# Substitutions in a minibinder against a Kitasatospora carrier domain-containing protein

The target was a carrier domain-containing protein from Kitasatospora, or possibly one domain of it.

Target sequence: MTDQPAQTSPLHLRVAEMAVAASDGSLPLDGVVAGTATFADFGMSSLSFLRLIDSLENEFGIYVDLEEAAGTLTTVDGLLRYMDGQGIDVHAG

Starting binder sequence: SIPFDDAIDPLKDLKELVREIKRGGESREEAEAALREFLEQLKKKHPEYGNEEEFFETGLRML

A model of the two together, with the target as the first chain:
Amino acid sequence: MTDQPAQTSPLHLRVAEMAVAASDGSLPLDGVVAGTATFADFGMSSLSFLRLIDSLENEFGIYVDLEEAAGTLTTVDGLLRYMDGQGIDVHAG
Amino acid sequence: SIPFDDAIDPLKDLKELVREIKRGGESREEAEAALREFLEQLKKKHPEYGNEEEFFETGLRML
């Protein structure tokens, strides 16, 4: 490992698993973890995305503006950056 | 898949309805009645969607 820290923290994996669960298993976990495409590119529907956002709000006690999320929070890394800005410790892994 | 910005208003409305139901301490029966009313309004305003039952089921899952 030259200058790349491990990208998959425990929280990164958990959020990826939440996204797959919200899609009822239709998203490819490996692709979601790797962030090689957006959730929509992997085929996530709008209602599945809403379920993911709801799950994040319940699990982490945050509020997510759906219009902001739909335009910008399109990968696990994007979600983690947003959660970090809300005071969630996303680096503890 | 449906573009997010074309579907945002009904998704936002559903999210906020569920949030109101949970904050109001509605019984399960009252919550289901509210979601059924949302379904009927969605059918009237967006007949082109054709997936109103999925909105209802998603609302139930979010309670």
């Amino acid at each position: 490992m030259t200058d790349q820290p491990a990208q998959t923290s425990p929280l990164h994996l958990r959020v990826a698993e939440m996204a797959v669960a919200a899609s009822d298993g239709s998203l490819p976990l490996d692709g979601v973890v790797a962030g090689t495409a957006t959730f929509a590119d992997f085929g996530m529907s709008s209602l599945s995305f809403l379920r993911l956002i709801d799950s994040l709000e319940n699990e982490f006690g945050i509020y997510v503006d759906l219009e902001e999320a739909a335009g910008t929070l399109t990968t696990v890394d994007g979600l983690l950056r947003y959660m970090d800005g809300q005071g969630i410790d996303v680096h503890a892994g | 898949s449906i573009p997010f910005d074309d579907a945002i208003d009904p998704l936002k409305d559903l999210k906020e309805l569920v949030r109101e139901i949970k904050r109001g301490g509605e019984s399960r029966e009252e919550a289901e009645a509210a979601l059924r009313e949302f379904l009927e309004q969605l059918k009237k305003k967006h007949p082109e969607y054709g997936n109103e039952e999925e909105f209802f089921e998603t609302g139930l899952r979010m309670l």

All structures and binding outcomes described here were computed, and none was tested by experiment.

1. The first mutant combined F4→Y in binder helix 1 with T58→S and M62→L in helix 3, and its predicted affinity fell far below that of the starting design. Originally, F4 had packed against target S46, F49 and A70, T58 against target L47 and R51, and M62 against target L50 and D54. T58 had also hydrogen-bonded to target R51. The mutant could not be placed reliably on the target, and the loss could not be assigned to any one substitution.

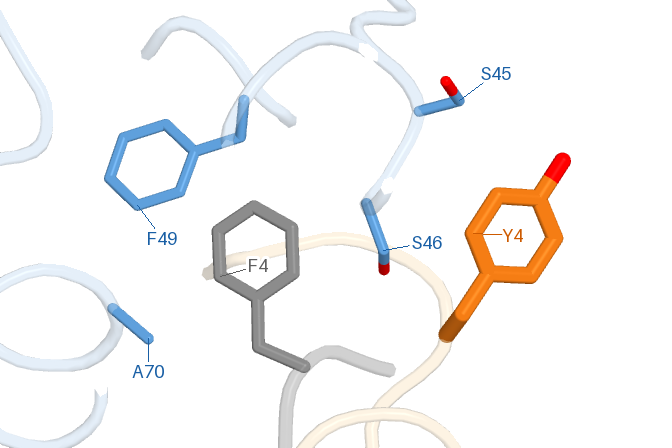
F4→Y overlaid on the earlier pose near target S46, F49 and A70, with the old side chain gray, the new one orange and target residues blue. Dashes in these pictures mark polar contacts in a single prediction; the text goes by what most predictions agree on, which may be fewer bonds.

2. With M62→A alone, computed binding went down sharply. The methionine had reached from helix 3 to target L50 and D54, whereas alanine only grazed D54. A long, flexible nonpolar side chain was probably needed to cover the target leucine.

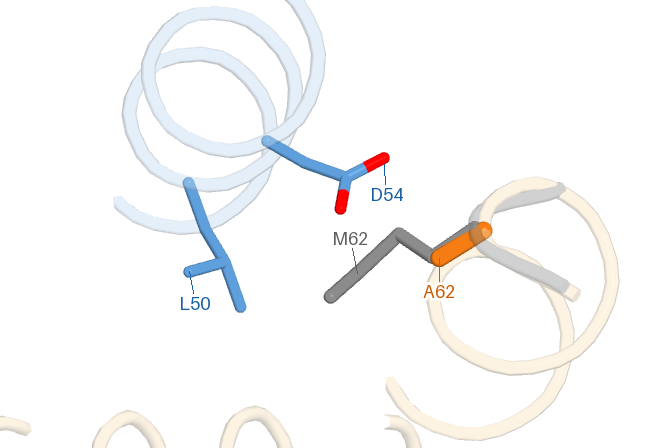
M62→A beside target L50 and D54.

3. A mutant carrying I8→H in helix 1, with T58→D and M62→W in helix 3, came out far behind the starting design in the prediction. I8 had rested against target E67, while T58 and M62 had covered target L47, L50, R51 and D54. No dependable binding arrangement emerged. A charge beside the target leucines or an oversized ring could have been responsible, but the effects were not separated.

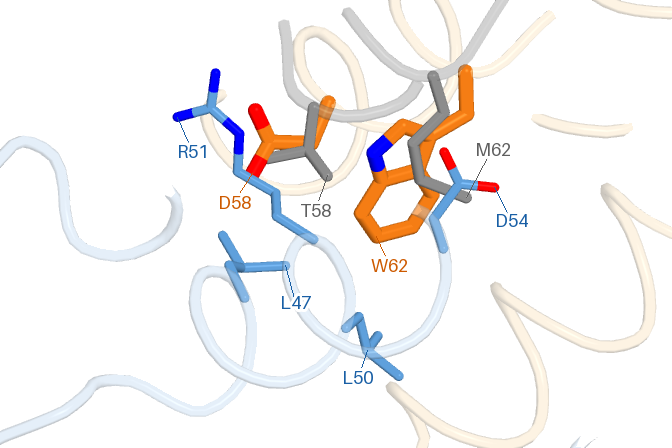
M62→W and T58→D with target L47, L50, R51 and D54.

4. R61→Y in helix 3 left predicted binding essentially unchanged. The arginine had formed a salt bridge with target D24 while lying against the like-charged target R51. Tyrosine kept the packing with R51 and hydrogen-bonded to target S55, although binder T58 no longer packed against R51. The lost attractions may have been offset by the new bond and reduced repulsion. R61 was retained.

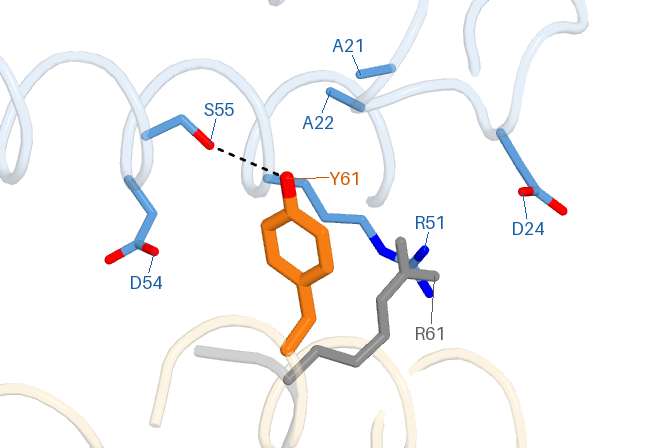
R61→Y among target D24, R51, D54 and S55.

5. Predicted affinity fell when K12→W was introduced into helix 1. The lysine had touched target L66, and tryptophan touched target D65 as well. Binder K15 also gained contact with L66, but binder F4 lost its packing against target S46 and F49. The bulky ring may have shifted the helix at the expense of more valuable contacts. The starting design remained the best design so far.

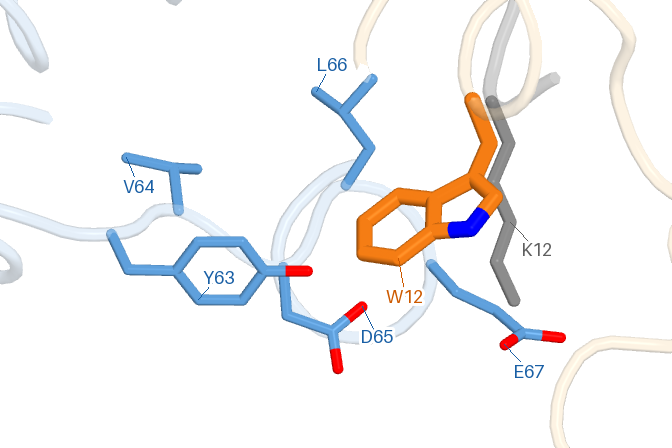
K12→W alongside target D65, L66 and E67.

6. A7→L, K15→R and K22→R were made together in helix 1, and predicted binding was improved. Leucine at position 7, like alanine, only brushed target S46. R15 preserved the lysine's salt bridge with target E57, its packing against target L50 and its hydrogen bond to the target V64 backbone. It added packing against target Y63 and L66 and a hydrogen bond to Y63. R22 formed a salt bridge with target D54, where lysine had scarcely reached target N58. Elsewhere, binder F4 gained a backbone hydrogen bond to target S46, binder R19 a salt bridge with target E57, and binder M62 contact with target R51. Binder L11 lost contact with target S46, and binder T58 its hydrogen bond to target R51. Arginine's reach and broad hydrogen-bonding group plausibly suited this acidic surface, although no substitution was tested alone. All three were carried forward.

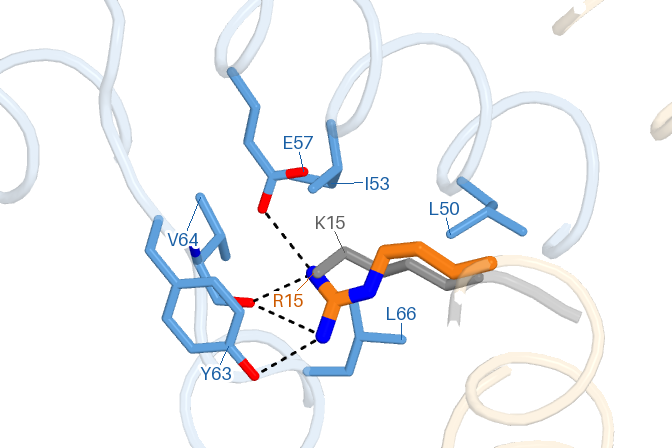
K15→R with target L50, E57, Y63, V64 and L66.

7. The R19→K mutant, altered in helix 1, came out level with the new best design so far in the prediction. Either side chain formed a salt bridge with target E57, suggesting that a positive charge of either shape served. Binder L11 regained contact with target S46, and binder D9 no longer sat near the like-charged target E67, without evident benefit. The substitution was not kept.

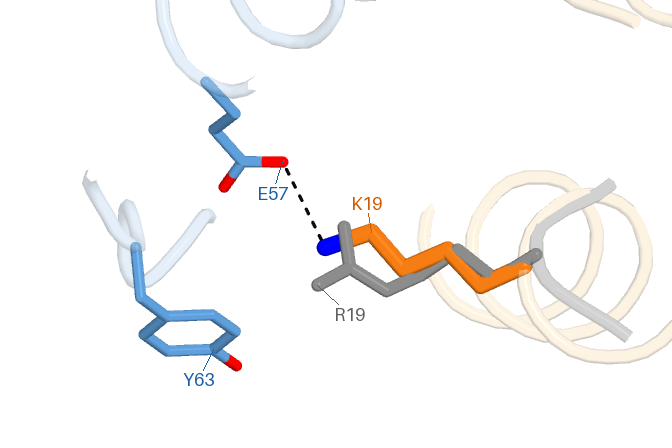
R19→K near target E57 and Y63.

8. Computed binding held steady with R61→K in helix 3. Lysine reproduced both the salt bridge with target D24 and the close approach to the positive target R51, so the balance of attraction and repulsion was probably similar. Binder K12 picked up contact with target E67. The best design so far kept its arginine.

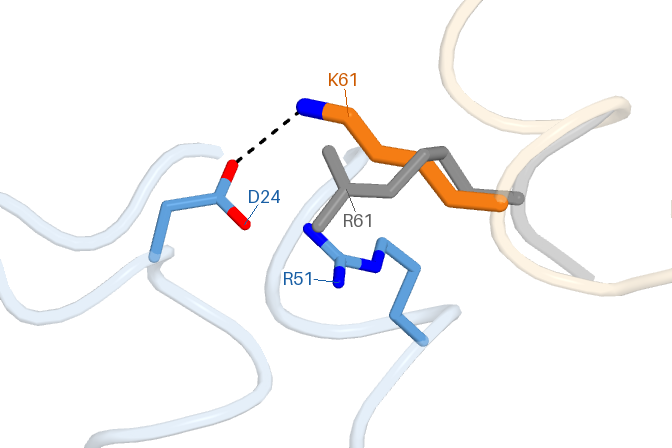
R61→K with target D24 and R51.

9. F4→I, near the start of helix 1, reduced predicted binding. Isoleucine retained the backbone hydrogen bond to target S46 and the packing against target S46, F49 and A70, but did not reach target L66 as phenylalanine had. Binder E54 also lost contact with target L47. The smaller, branched side chain appeared to fill this largely nonpolar site less well than the ring.

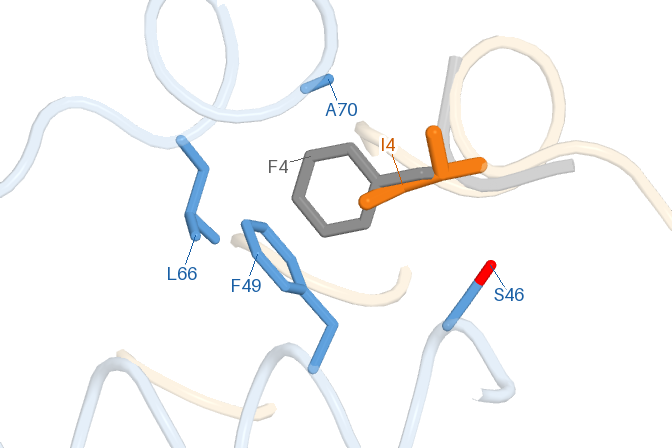
F4→I among target S46, F49, L66 and A70.

10. Combining L11→T and R19→K in helix 1 with R61→A in helix 3 made predicted affinity fall steeply. L11 had lain against target L47 and L50, whereas threonine touched target S46 and L50. K19 kept the salt bridge with target E57, but A61 made no lasting contact, giving up target D24 and R51. Binder F4 also lost its hold on target S46 and F49. Because R19→K had been neutral alone, the other two substitutions were the likelier causes, singly or together.

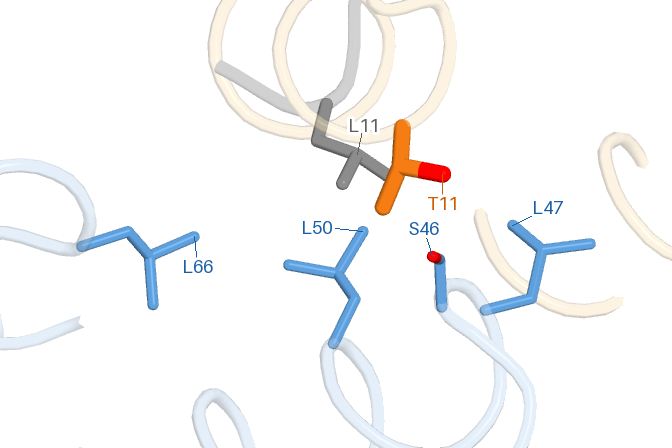
L11→T facing target S46, L47, L50 and L66.

11. With E16→A in helix 1, computed binding went up. Neither residue made a persistent contact with the target, so the contacts did not explain the gain. Alanine favors helices, and removing a negative charge may have helped against an acidic target, but both ideas remained conjecture. This mutant became the best design so far.

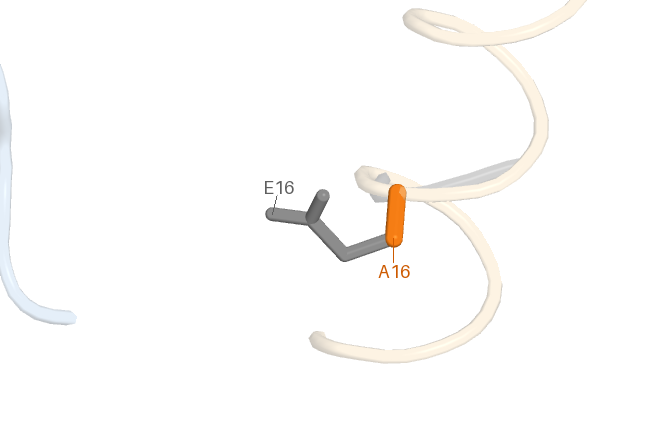
E16→A, with no target residue near enough to be drawn.

12. Predicted binding was greatly reduced by M62→E in helix 3. Methionine had been packed against target L50, R51 and D54, and the mutant had no well-defined position on the target. Glutamate would have put a negative charge beside that leucine and aspartate. Together with the alanine result, this suggested a need for nonpolar character as well as length.

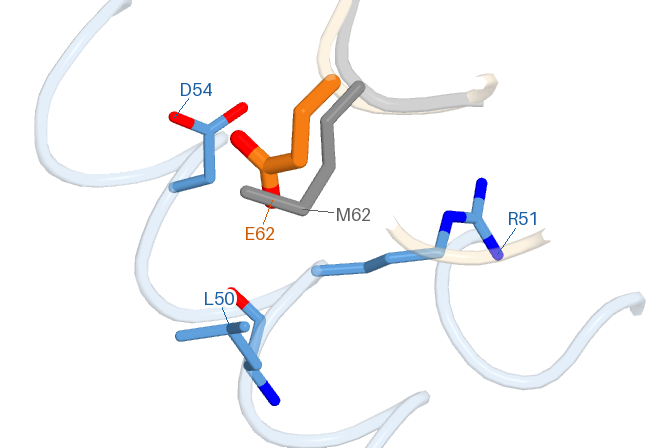
M62→E superimposed on the earlier pose, with target L50, R51 and D54.

13. The L11→Q mutant, changed in helix 1, came out far behind the best design so far in the prediction. The leucine had nestled against target L47 and L50, and with glutamine no trustworthy complex was obtained. A polar amide was probably a poor partner for two leucine side chains, which could offer it no hydrogen bonds.

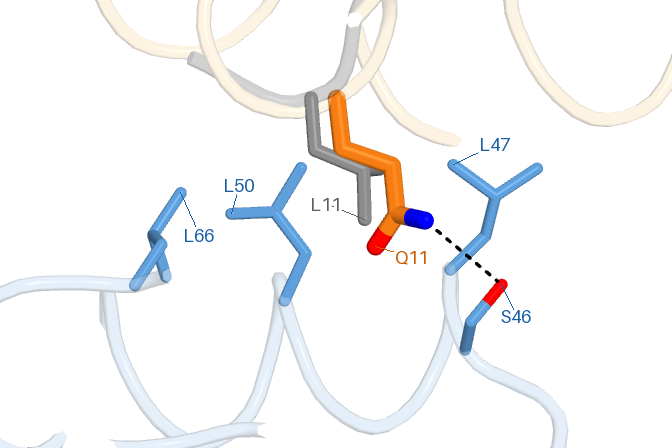
L11→Q near target S46, L47, L50 and L66.

14. Predicted affinity rose with I8→L in helix 1. Isoleucine had contacted target E67, while leucine reached target L66 too, and binder F4 gained packing against target L50. Since the two side chains are the same size, moving the branch point farther from the backbone presumably gave a better fit. The substitution joined the best design so far.

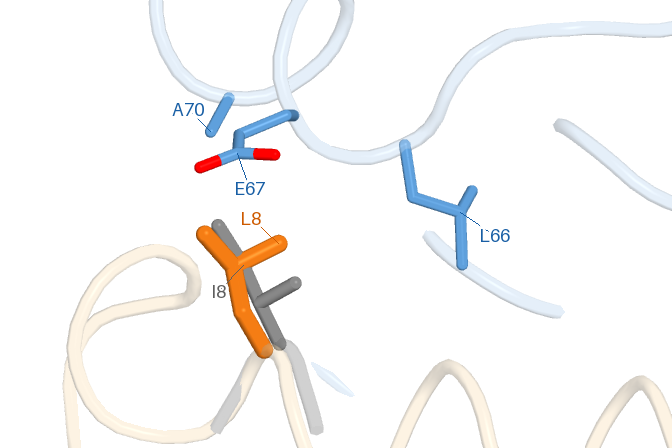
I8→L beside target L66, E67 and A70.

15. F4→E in helix 1 sent computed binding down sharply. Phenylalanine had packed against target S46, F49, L50, L66 and A70, with a backbone hydrogen bond to S46, and glutamate sustained none of this. Binder L11 gained contact with target S46, while binder M62 lost target R51. The site evidently did not accommodate a small, charged replacement for the ring.

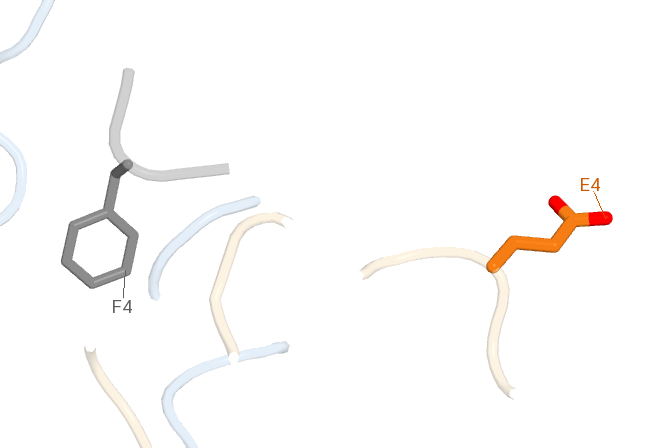
F4→E, with the old binder laid onto the new pose and no target residue close enough to be drawn.

16. F4→Y, this time alone, greatly reduced predicted binding. Tyrosine still touched target S46 and F49, but exchanged target L50, L66 and A70 for target A40, M44 and S45, hydrogen-bonding to the M44 backbone. Binder P3 and L11 gained contact with target A70 and S46, respectively. However, the backbone hydrogen bonds from binder positions 2 and 4 to target S46 disappeared, as did the bond from binder E54 to target S45 and the packing of binder M62 against target R51. The hydroxyl's need for a polar partner may have drawn the ring out of its site.

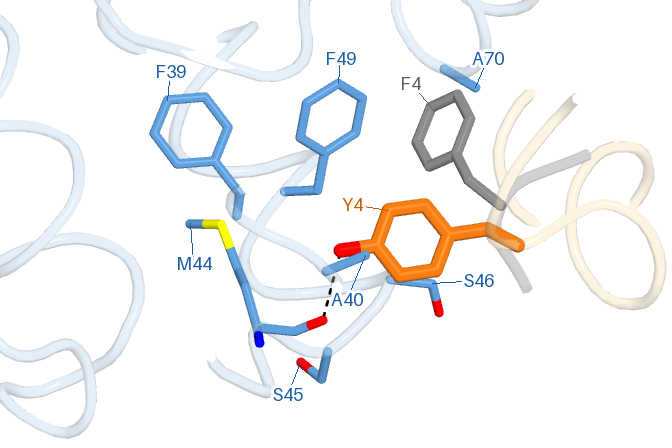
F4→Y with target A40, M44, S45, S46, F49 and A70.

17. For a mutant with L11→Q in helix 1 and T58→W and M62→R in helix 3, predicted affinity fell a long way. The original residues had together covered target L47, L50, R51 and D54, and the mutant's placement was too uncertain to assign new contacts. L11→Q had been very damaging alone and may have sufficed, leaving the effects of the other two unknown.

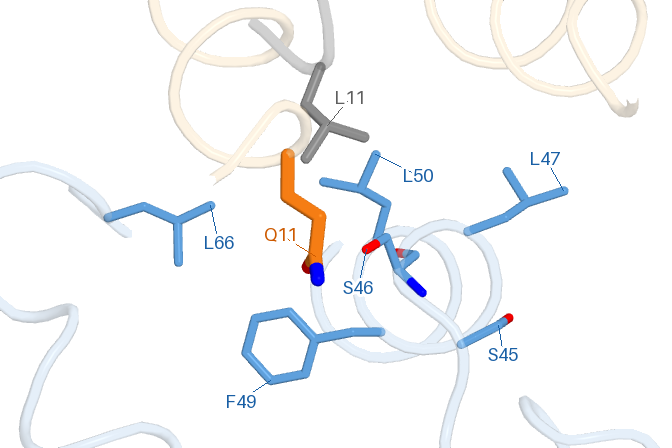
L11→Q from the triple mutant, near target S46, L47, F49 and L50.

18. R19→K in helix 1, repeated on the best design so far, made no appreciable difference to predicted binding. Lysine maintained the salt bridge with target E57 but lacked arginine's packing against target Y63, and binder F4 lost contact with target L50. Those contacts seemed to matter little. R19 stayed in place.

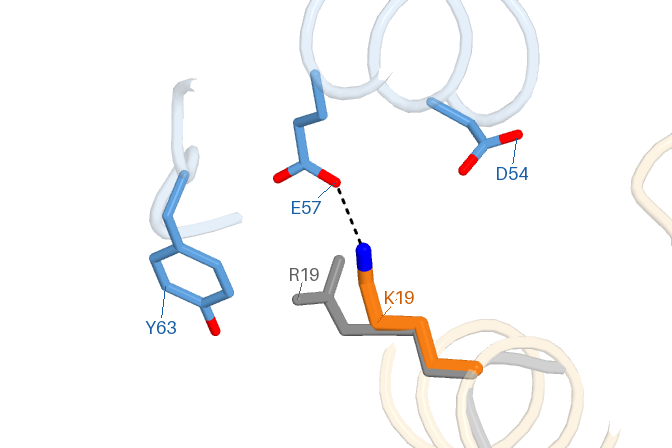
R19→K beside target D54, E57 and Y63.

The best design overall was mutant 14, which carried A7→L, I8→L, K15→R, E16→A and K22→R. It came out far ahead of the starting design in the prediction, with a confidently modelled interface.

Final binder sequence: SIPFDDLLDPLKDLRALVREIRRGGESREEAEAALREFLEQLKKKHPEYGNEEEFFETGLRML

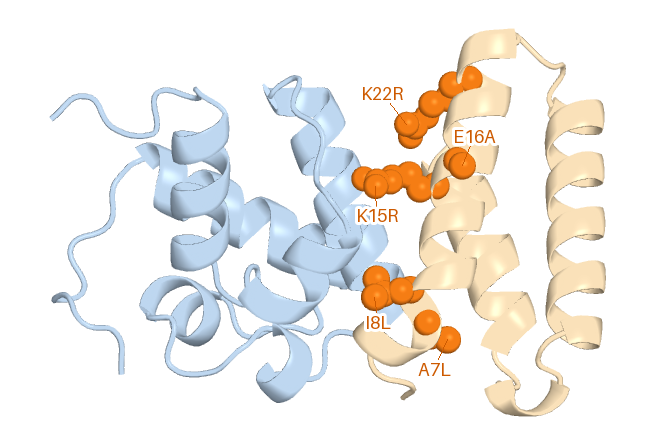
The final complex, with the target pale blue, the binder pale orange and side chains that differ from the start shown as orange spheres.

The predictions favored a binder that covered target L47, F49, L50 and L66 with well-fitted nonpolar side chains. Binder positions 4, 11 and 62 carried this interface, preferring phenylalanine, leucine and methionine, respectively, among the residues tried. Leucine was better than isoleucine at binder position 8. Binder L14, E54, F55 and T58 added packing but were never varied alone.

Around this core, the favored design set positive charges against the target's acidic residues, with binder R15 and R19 at target E57 and binder R22 at target D54. The arginines at 15 and 22 were beneficial as part of a set with L7. Lysine served equally at binder positions 19 and 61, as did tyrosine at 61, and alanine was preferred to glutamate at the noncontacting position 16. The predictions argued against glutamate, tyrosine or isoleucine at binder position 4, a polar residue such as glutamine at 11, tryptophan at 12, and a short or acidic side chain at 62.